# Recognition of a TrmH family RNA methyltransferase by a minibinder

An exposed protein surface made of strands, loops and helices poses a mixed chemical problem. A partner must cover its nonpolar side chains while compensating polar and charged groups for the water they lose. Here such a surface belonged to a group 1 TrmH family RNA methyltransferase from Archaeoglobales, and the partner was a 75-residue minibinder.

Target sequence, possibly a single domain of the enzyme: MISVYLVGLKIPENVGFVARVMKNFGFEKLYLYNCKVTTVSFKTASHARDILRNAVVLRKFDDILDHVNMLVGTTGVTAYSYERYIRKPIFTPEEFRNFLEGKKGEIAVAFGREDYGLFNEELELCHMLVSVPTNPEYPVMNVSHAVAVILYELSKGKYGLEDKTIVTAREIEKLVENFEKLMLETWYPRHRIERTKIALRRILGRSLITRRELAVLHGIVTKALTYIQHLKKG

Starting binder: MREVVIDFPDNPLVIDFPNGIMVERDGDKINIYVPPDADKDAVAKFASALKKSSKSLTIDQIFKLAKDAGLDDLL

Modelled complex:
Amino acid sequence: MISVYLVGLKIPENVGFVARVMKNFGFEKLYLYNCKVTTVSFKTASHARDILRNAVVLRKFDDILDHVNMLVGTTGVTAYSYERYIRKPIFTPEEFRNFLEGKKGEIAVAFGREDYGLFNEELELCHMLVSVPTNPEYPVMNVSHAVAVILYELSKGKYGLEDKTIVTAREIEKLVENFEKLMLETWYPRHRIERTKIALRRILGRSLITRRELAVLHGIVTKALTYIQHLKKG
Amino acid sequence: MREVVIDFPDNPLVIDFPNGIMVERDGDKINIYVPPDADKDAVAKFASALKKSSKSLTIDQIFKLAKDAGLDDLL
């Protein structure tokens, strides 16, 4: 199941336009965080207003992790700096569709603010990043147009049903937190911790890891942590 | 705003109702802004219902909580 996650939309017309695009391509599940939703949003949604009425309003950006197995971030900028680990690897909409073909689970595709997109802190929580290839001389794209391009591509694919054996994105974060505890208990270079957490999220999320598989990894990390604590007492 | 986005005011839930009521949720706090002539008892009932809710509500559920509290139909 594919859902759309709108983050920080400040122009209420755009929320309505996104709902229309969703209906055009047969997608129904909408999540909202920090979006302005007014009567104008419902007017621009027109016959898609039920998508807005059923939209789930989240309190925090990362509340989405409790609702999905995988969070996919969208970005229009390919800036390469020390932040390149945040924005790499980047997939095209076609590559994204090919990745999802035949796969099961709940996947949210996040779209950010009209003027800034998703913040780096938000992209760090994503398991996969997608960017619409545009003319480099004019790369800026309205959020509803970006949604249309990605959802049109996804509409070509066939996707599996919900699979409750696949962990929630929140469950992945709990394992990442345990890996962080382990890194902090060793001489792991502190400046590498954040990029290592990002890499772990992306590996684990894209794998659509099962609860059984995640438990195996938890067991290894927990045993290592316990052993280190035992050594400190001796 | 070129490479750094730092000082934007950010409210995780902002819904602007046609009757001049605006609901703003900031972490554990809920702020409800009302016109001066709003029914304060209905607003308090609505705020209480929002506070008791699970972490995630649909827009339709938020509208129903407002209507059940005695606020006018929002759409």
């Amino acid at each position: 199941m594919i859902s759309v996650y709108l983050v920080g939309l400040k122009i209420p017309e755009n929320v309505g336009f996104v709902a229309r695009v969703m209906k055009n391509f047969g997608f129904e599940k909408l999540y909202l965080y920090n979006c302005k939703v007014t009567t104008v949003s419902f007017k621009t949604a027109s016959h898609a207003r039920d998508i807005l009425r059923n939209a789930v309003v989240l309190r925090k950006f990362d509340d989405i992790l409790d609702h999905v197995n995988m969070l996919v971030g969208t970005t229009g900028v390919t800036a390469y700096s020390y932040e390149r680990y945040i924005r790499k690897p980047i997939f095209t909409p076609e590559e994204f569709r090919n990745f999802l073909e035949g796969k099961k689970g709940e996947i949210a595709v996040a779209f950010g603010r009209e003027d800034y997109g998703l913040f780096n802190e938000e992209l760090e929580l994503c398991h996969m990043l997608v960017s619409v290839p545009t003319n480099p001389e004019y790369p800026v794209m309205n959020v509803s147009h970006a949604v249309a391009v990605i959802l049109y591509e996804l509409s070509k694919g066939k996707y599996g049903l919900e699979d409750k054996t696949i962990v929630t994105a929140r469950e992945i974060e709990k394992l990442v937190e345990n890996f962080e505890k382990l890194m902090l208990e060793t001489w792991y270079p502190r400046h590498r911790i954040e990029r290592t957490k990002i890499a772990l999220r992306r590996i684990l999320g894209r794998s659509l890891i099962t609860r059984r598989e995640l438990a195996v990894l938890h067991g290894i990390v927990t045993k290592a942590l316990t052993y280190i604590q035992h050594l400190k007492k001796g | 705003m070129r490479e750094v986005v730092i000082d934007f005011p950010d409210n995780p839930l902002v819904i602007d109702f046609p009757n001049g009521i605006m609901v703003e949720r900031d972490g554990d706090k809920i702020n409800i802004y009302v016109p001066p002539d709003a029914d304060k008892d209905a607003v308090a009932k609505f705020a209480s219902a929002l506070k008791k809710s699970s972490k995630s509500l649909t827009i339709d559920q938020i509208f129903k909580l407002a209507k059940d509290a005695g606020l006018d139909d929002l759409l």

All structures and binding outcomes described here were computed, not measured. At each step a script made replacements in the baseline, meaning the best binder so far.

Step 1. D10E and L57E altered two binder loop residues: Asp10, hydrogen-bonded to target Asn34, and Leu57, whose backbone paired with that of target Val57. Given these replacements, the binder was predicted to bind worse, and the baseline stayed. No reliable bound structure emerged. A charge near the target's valine may have been costly, but the two effects could not be separated.

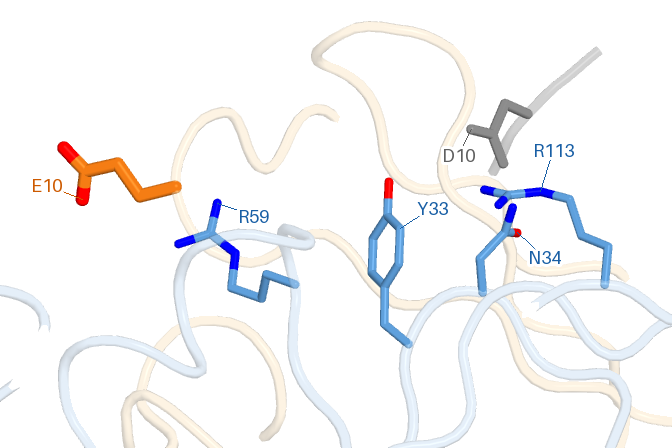
D10E, overlaid on the earlier pose near target Asn34, Arg59 and Arg113, with the old side chain gray, the new one orange and target residues blue. Only one of the repeated predictions is pictured each time, with dashes for its possible hydrogen bonds; the text follows the consensus of the predictions, so the two can differ.

Step 2. V14A, I59K and L75I came together. Binder Ile59 lay against target Val37 and Arg53 and shared a backbone hydrogen bond with Ala55. Binder Val14 grazed target Cys35 through Val37, and binder Leu75 grazed target Arg53. The set was expected to weaken the complex and was dropped. The variant could not be placed with confidence, though lysine plausibly suited the isoleucine's partly nonpolar surroundings poorly.

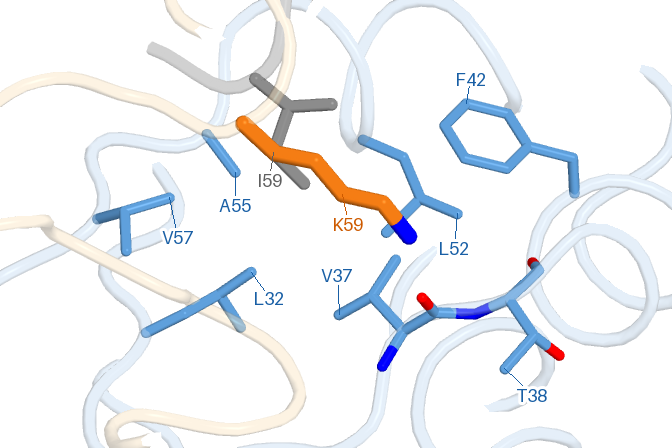
I59K, overlaid on the earlier pose among target Leu32, Val37, Phe42, Leu52 and Val57.

Step 3. F8Y, D10N and D16F changed binder Phe8, which rested on target Tyr116, binder Asp10, bonded to target Asn34, and binder Asp16, at the fringe of target Val37 and Thr38. In the prediction they seemed to hurt binding, and none was kept. With the binding geometry uncertain, contacts offered no explanation.

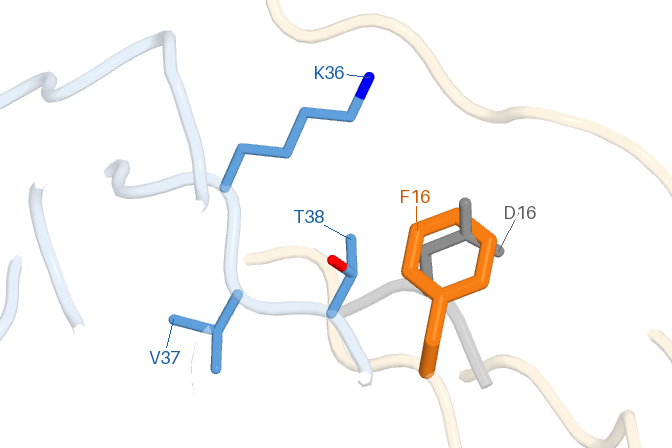
D16F beside target Lys36, Val37 and Thr38.

Step 4. L57I and I62L exchanged isomers at two binder positions that met target Val57, the first through its backbone and the second by packing. With these replacements, modelled engagement was impaired, so the baseline held. No dependable pose was found. Since only branching changed, side-chain shape probably mattered at one or both positions.

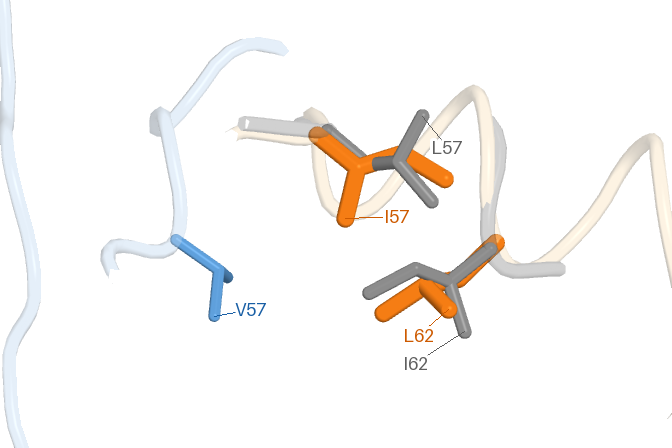
L57I and I62L with target Val57.

Step 5. D10S, L57K and L75E revisited the binder residues that bonded to target Asn34, paired with target Val57 and brushed target Arg53, respectively. Predicted binding strength seemed lower than for the baseline, and the variant was set aside. Its placement was unresolved, although trading two leucines for charged residues may have removed useful nonpolar packing.

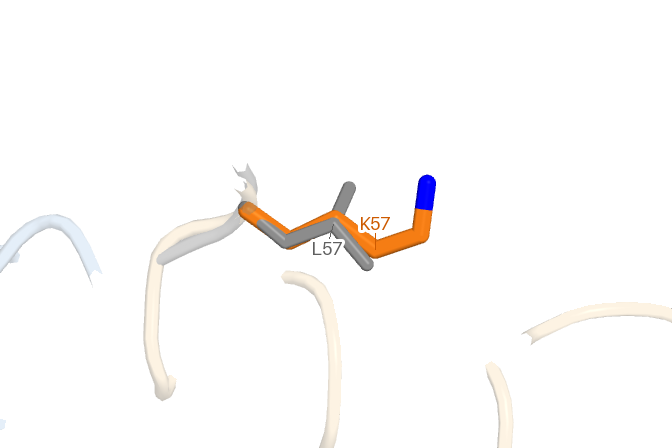
L57K, with no target residue near enough to draw.

Step 6. K55E, L57W and T58S fell in one binder loop. On the target, Val57 and Arg59 had lightly met the lysine, Val57 had paired with the leucine, and Asn54 through Val56 had supported the threonine. So altered, the binder was predicted to bind worse, and the baseline remained. No trustworthy structure was available to show why.

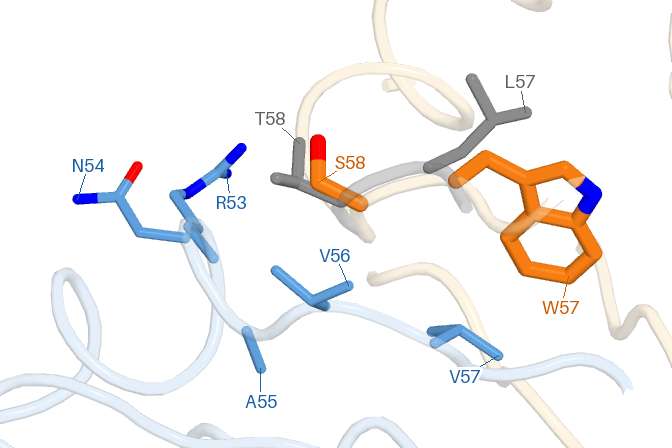
T58S and L57W along target Arg53 through Val57.

Step 7. V5I, P12V and S56M replaced binder Val5, which had no lasting target contact, Pro12, which skimmed target Asn34, and Ser56, hydrogen-bonded to target His67. They were expected to weaken the complex and were discarded. The pose was again uncertain, leaving the loss of proline's rigidity or serine's hydroxyl as conjectures.

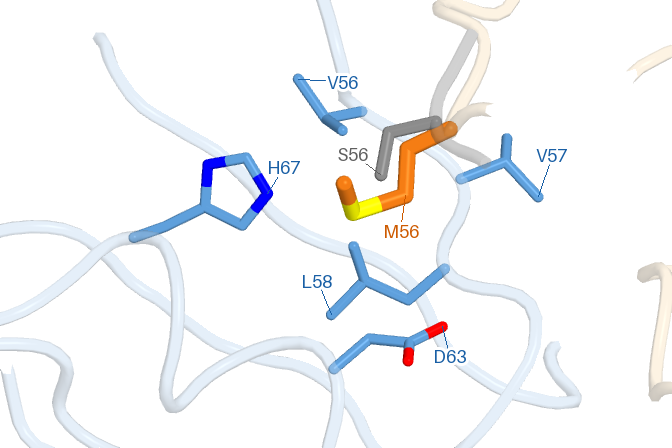
S56M near target Val56, Val57, Leu58, Asp63 and His67.

Step 8. L13M and R25I lay in the binder's first and second strands. Its Leu13 had packed against target Val57, while its Arg25 had pressed on target Arg59, bringing positive charges together. In the prediction the pair seemed to help binding greatly, and the variant became the baseline. The pose shifted. Binder Met13 lay among target Leu32, Asn34, Cys35 and Val57, with a backbone hydrogen bond to Asn34, while binder Ile25 made only glancing contacts. The backbone of binder Val14 now paired with target Cys35, and that of binder Leu50 bonded to target Arg59. Relief of repulsion and the fit of a flexible nonpolar side chain may both have contributed.

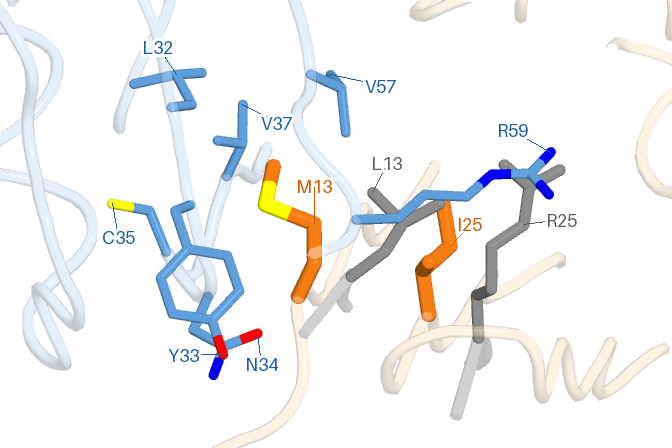
L13M and R25I with target Leu32, Asn34, Cys35, Val57 and Arg59.

Step 9. N11S and T58F changed binder Asn11, which touched target Lys10 and bonded through its backbone to Asn34, and binder Thr58, which lay on target Asn54 and Ala55. Once the binder took these on, its computed engagement was impaired, and neither was retained. Binder Ser11 kept the bond but left target Lys10, and binder Phe58 met target Asn54 and Val56. Binder Ile59 lost its backbone bond to target Arg53, and binder Ile62 left target Val57, suggesting that the bulky ring disturbed the adjoining helix.

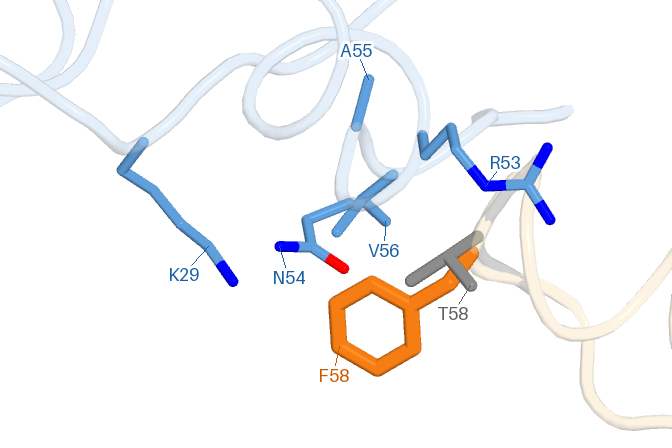
T58F near target Lys29 and Arg53 through Val56.

Step 10. F8H and G27L replaced binder Phe8, against target Tyr116, and binder Gly27, just within reach of target Arg59. Computed binding strength seemed lower than for the baseline, which stood. Binder His8 contacted target Tyr116 and Phe119, and binder Leu27 remained marginal, so the contacts did not explain the decline.

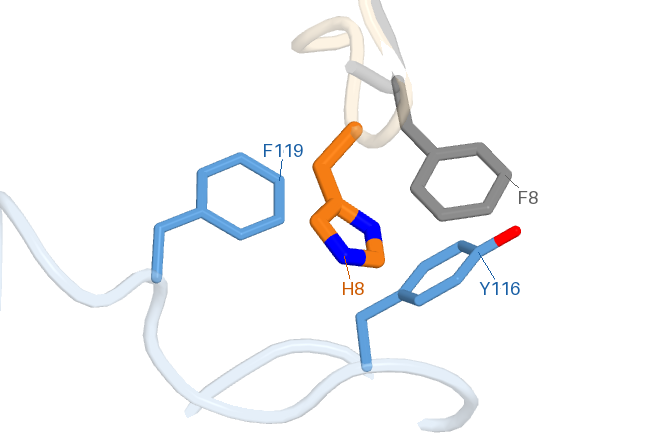
F8H beside target Tyr116 and Phe119.

Step 11. V14S, D16E and K64Q came next. Binder Val14 paired its backbone with target Cys35 and Val37 and leaned on Lys36. Binder Asp16 paired with target Val37 and touched Thr38, while binder Lys64 had no persistent target contact. Given this set, the binder was predicted to bind better, and all three were carried forward. The strand pairing survived, although packing against target Lys36 and the bond from binder Asn11 to target Asn34 disappeared. Backbone pairing can tolerate different side chains, but no new contact accounted for the gain.

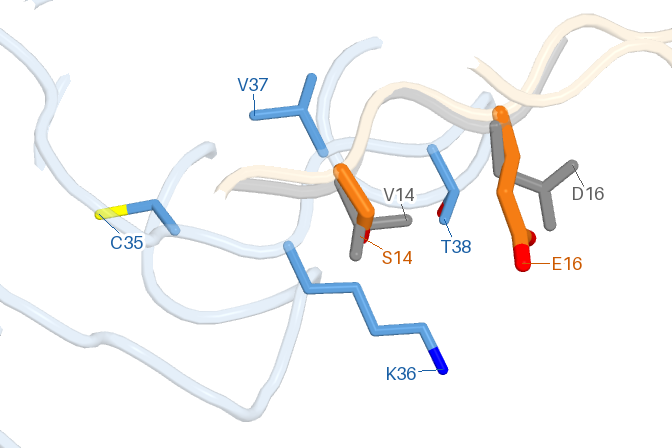
V14S and D16E along target Cys35 through Thr38.

Step 12. F8V and I15R altered binder Phe8, on target Tyr116, and binder Ile15, in faint contact with target Val37 and Val57. They were expected to weaken the complex severely and were rejected. Neither new residue held a target contact, the pose moved, and binder Asp10 lost its hydrogen bond to target Asn34 and salt bridge to target Arg113. Arginine may have unsettled a strand position facing nonpolar groups, though it was not tested alone.

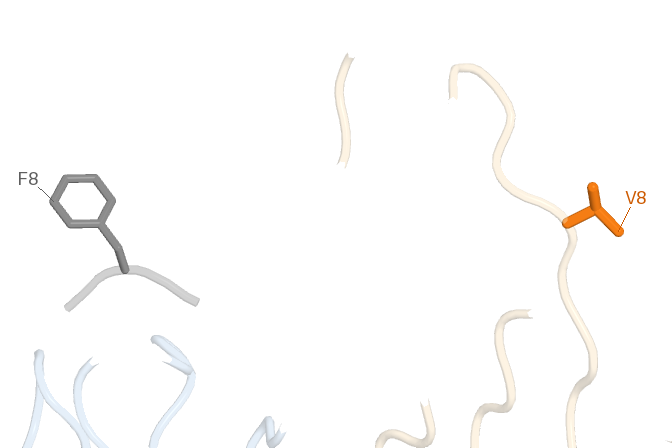
F8V, with the old binder overlaid on the new pose and no target residue near enough to draw.

Step 13. M13P, S14V and S53A replaced binder Met13, seated among target Leu32, Asn34, Cys35 and Val57, binder Ser14, paired with target Cys35 and Val37, and binder Ser53, which grazed target Arg59. In the model they seemed to hurt binding, and the baseline was kept. Binder Pro13 touched only target Asn34, and binder Val14 lacked the bond to target Cys35, although binder Ala53 gained a backbone bond to target Arg59. Proline has neither methionine's reach nor a backbone NH, and probably fitted this strand poorly.

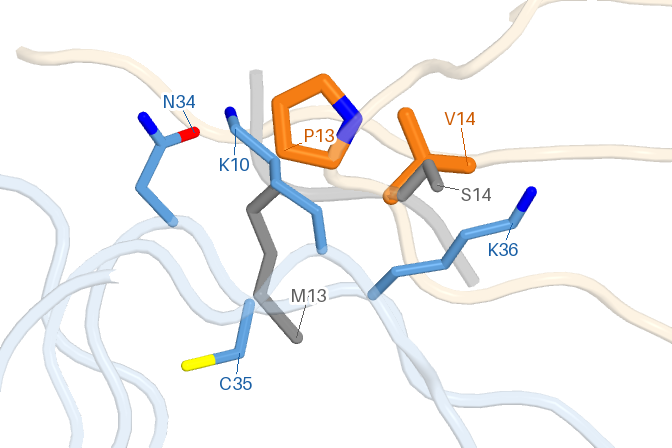
M13P and S14V near target Lys10, Asn34, Cys35 and Lys36, with the old binder overlaid on the new pose.

Step 14. V4D, D10E and S56P changed three loop positions. Binder Val4 had no stable target contact. Binder Asp10 bonded to target Asn34 and Arg113 but lay near the like charge of Glu122, and binder Ser56 skimmed target Val56 through Leu58 and His67. With these replacements, predicted engagement was enhanced, giving a new baseline. Binder Glu10 kept both bonds without the close approach to target Glu122, and binder Pro56 settled on target Leu58. Binder Phe8 also reached target Phe119, and binder Asn11 regained its bond to target Asn34. Less repulsion or a stiffer, better-packed loop could have been responsible. D10E had also appeared in step 1, with a different companion and baseline, so a combination's outcome was a poor verdict on any one member.

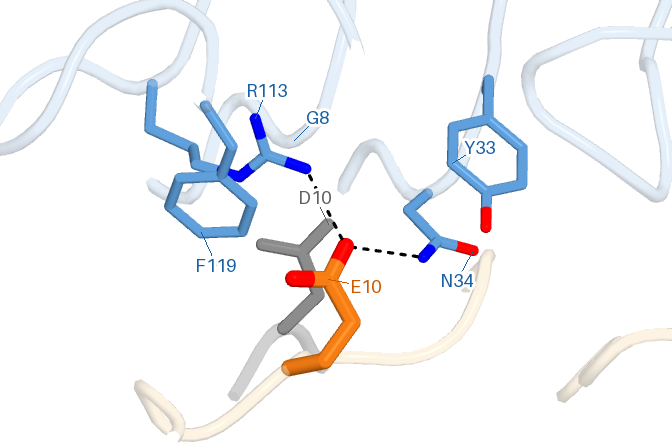
D10E with target Tyr33, Asn34, Arg113 and Phe119.

Step 15. F8A, P12A and D39S replaced binder Phe8, against target Tyr116 and Phe119, binder Pro12, at the edge of target Asn34 and Cys35, and binder Asp39, which had no regular target contact. Predicted binding strength seemed about level with the baseline, which was retained. Binder Ala8 lost the aromatic contacts, while binder Ser14 and Pro56 gained packing with target Lys36 and His67, respectively. The phenyl ring appeared dispensable, or its loss was offset.

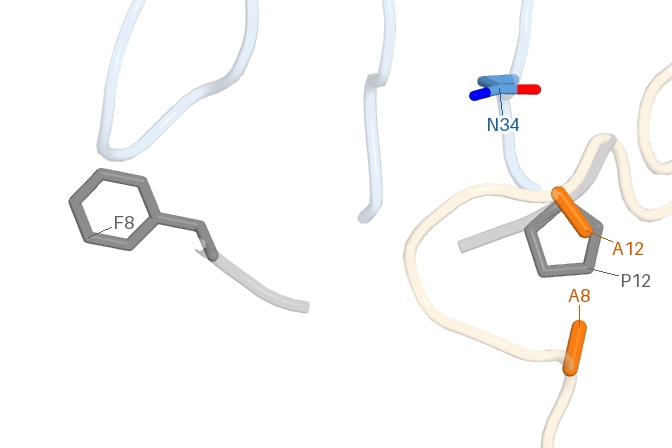
F8A and P12A with target Asn34, the old binder overlaid on the new pose.

Step 16. E10M and P56S exchanged binder Glu10, bonded to target Asn34 and Arg113, and binder Pro56, resting on target Leu58. Given both, the binder was predicted to bind worse, and the baseline stayed. Binder Met10 found no steady partner, and binder Ser56 returned to light contact. Either loss could have mattered.

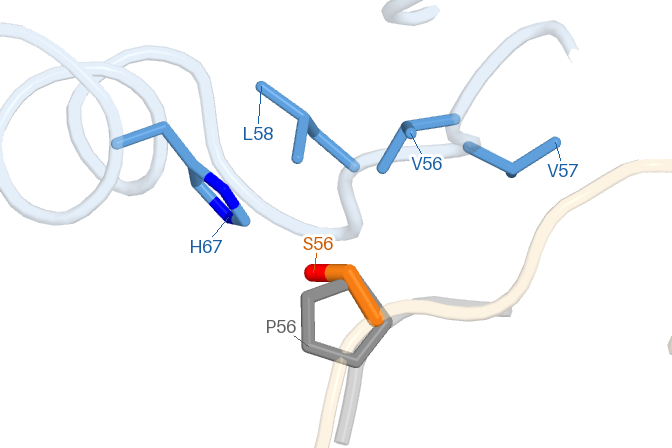
P56S near target Val56, Val57, Leu58 and His67.

Step 17. F8A and E10P removed the binder's ring beside target Tyr116 and Phe119 and its carboxylate beside target Asn34 and Arg113. The pair was expected to leave the complex about as stable and was not adopted. Binder Pro10 made no lasting contact, but binder Ala8 still met both aromatic residues, and binder Asn11 bonded to the backbones of target Gly8 and Asn34. The salt bridge thus seemed replaceable, hinting that the loss of binder Pro56 had mattered in step 16.

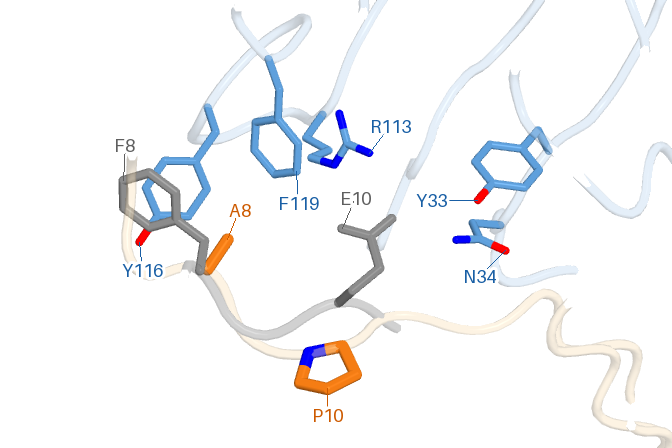
F8A and E10P with target Asn34, Arg113, Tyr116 and Phe119.

Step 18. M13K and I15V changed binder Met13, in its cluster of target Leu32, Asn34, Cys35 and Val57, and binder Ile15, which brushed target Val37 and Val57. In the prediction they seemed to hurt binding greatly, and both were dropped. Binder Lys13 touched only target Asn34, binder Ser14 lost its pairing with target Cys35 and Val37, and binder Asn11 lost its backbone bond. A charge at this largely nonpolar site probably loosened the strand, although the smaller valine may have contributed.

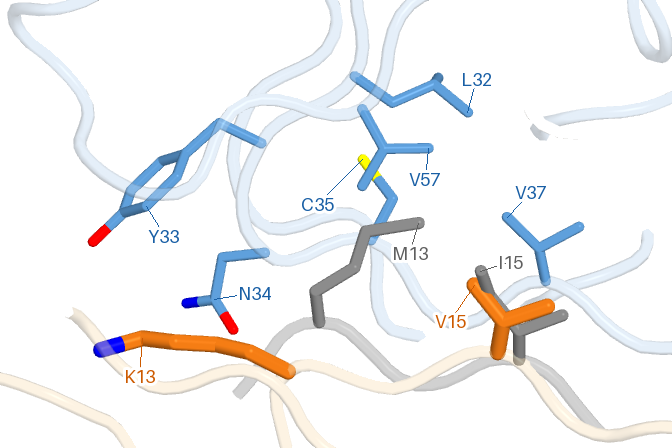
M13K and I15V with target Leu32, Asn34, Cys35, Val37 and Val57.

The best design overall came from step 14 and carried V4D, D10E, L13M, V14S, D16E, R25I, S56P and K64Q. It was predicted to bind far better than the starting binder, with a confidently modelled interface.

Final binder: MREDVIDFPENPMSIEFPNGIMVEIDGDKINIYVPPDADKDAVAKFASALKKSSKPLTIDQIFQLAKDAGLDDLL

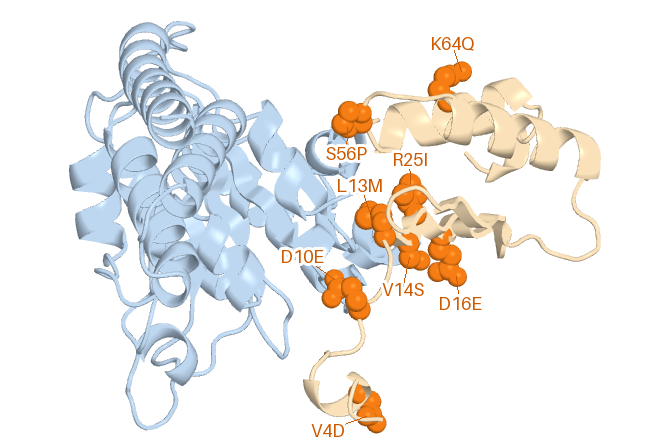
The whole final complex, with the target pale blue, the binder pale orange and side chains that differ from the start as orange spheres.

The predictions favored a binder that met two target segments backbone to backbone. Binder positions 14 and 16 paired with target Cys35 and Val37 and accepted polar side chains, while binder positions 57, 59 and 60 paired with target Val57, Ala55 and Arg53. Nonpolar packing accompanied these bonds: binder Met13 against target Leu32, Cys35 and Val57, binder Ile59 against target Leu32, Val37 and Leu52, and binder Ile62 and Phe63 against target Val57 and Phe42, respectively. The favored binder also had an uncharged residue at 25, beside target Arg59, and proline at 56, on target Leu58. Its aromatic ring at 8 and acid at 10 appeared more negotiable.

The predictions disfavored combinations that put a positive charge at binder position 13, 15 or 59, introduced proline at 13, or replaced binder Leu57 or Thr58. Because every replacement had companions, these preferences remained inferences, but together they favored preserving the backbone pairing, covering the nonpolar surface around target Val37 and Val57, and keeping like charges apart.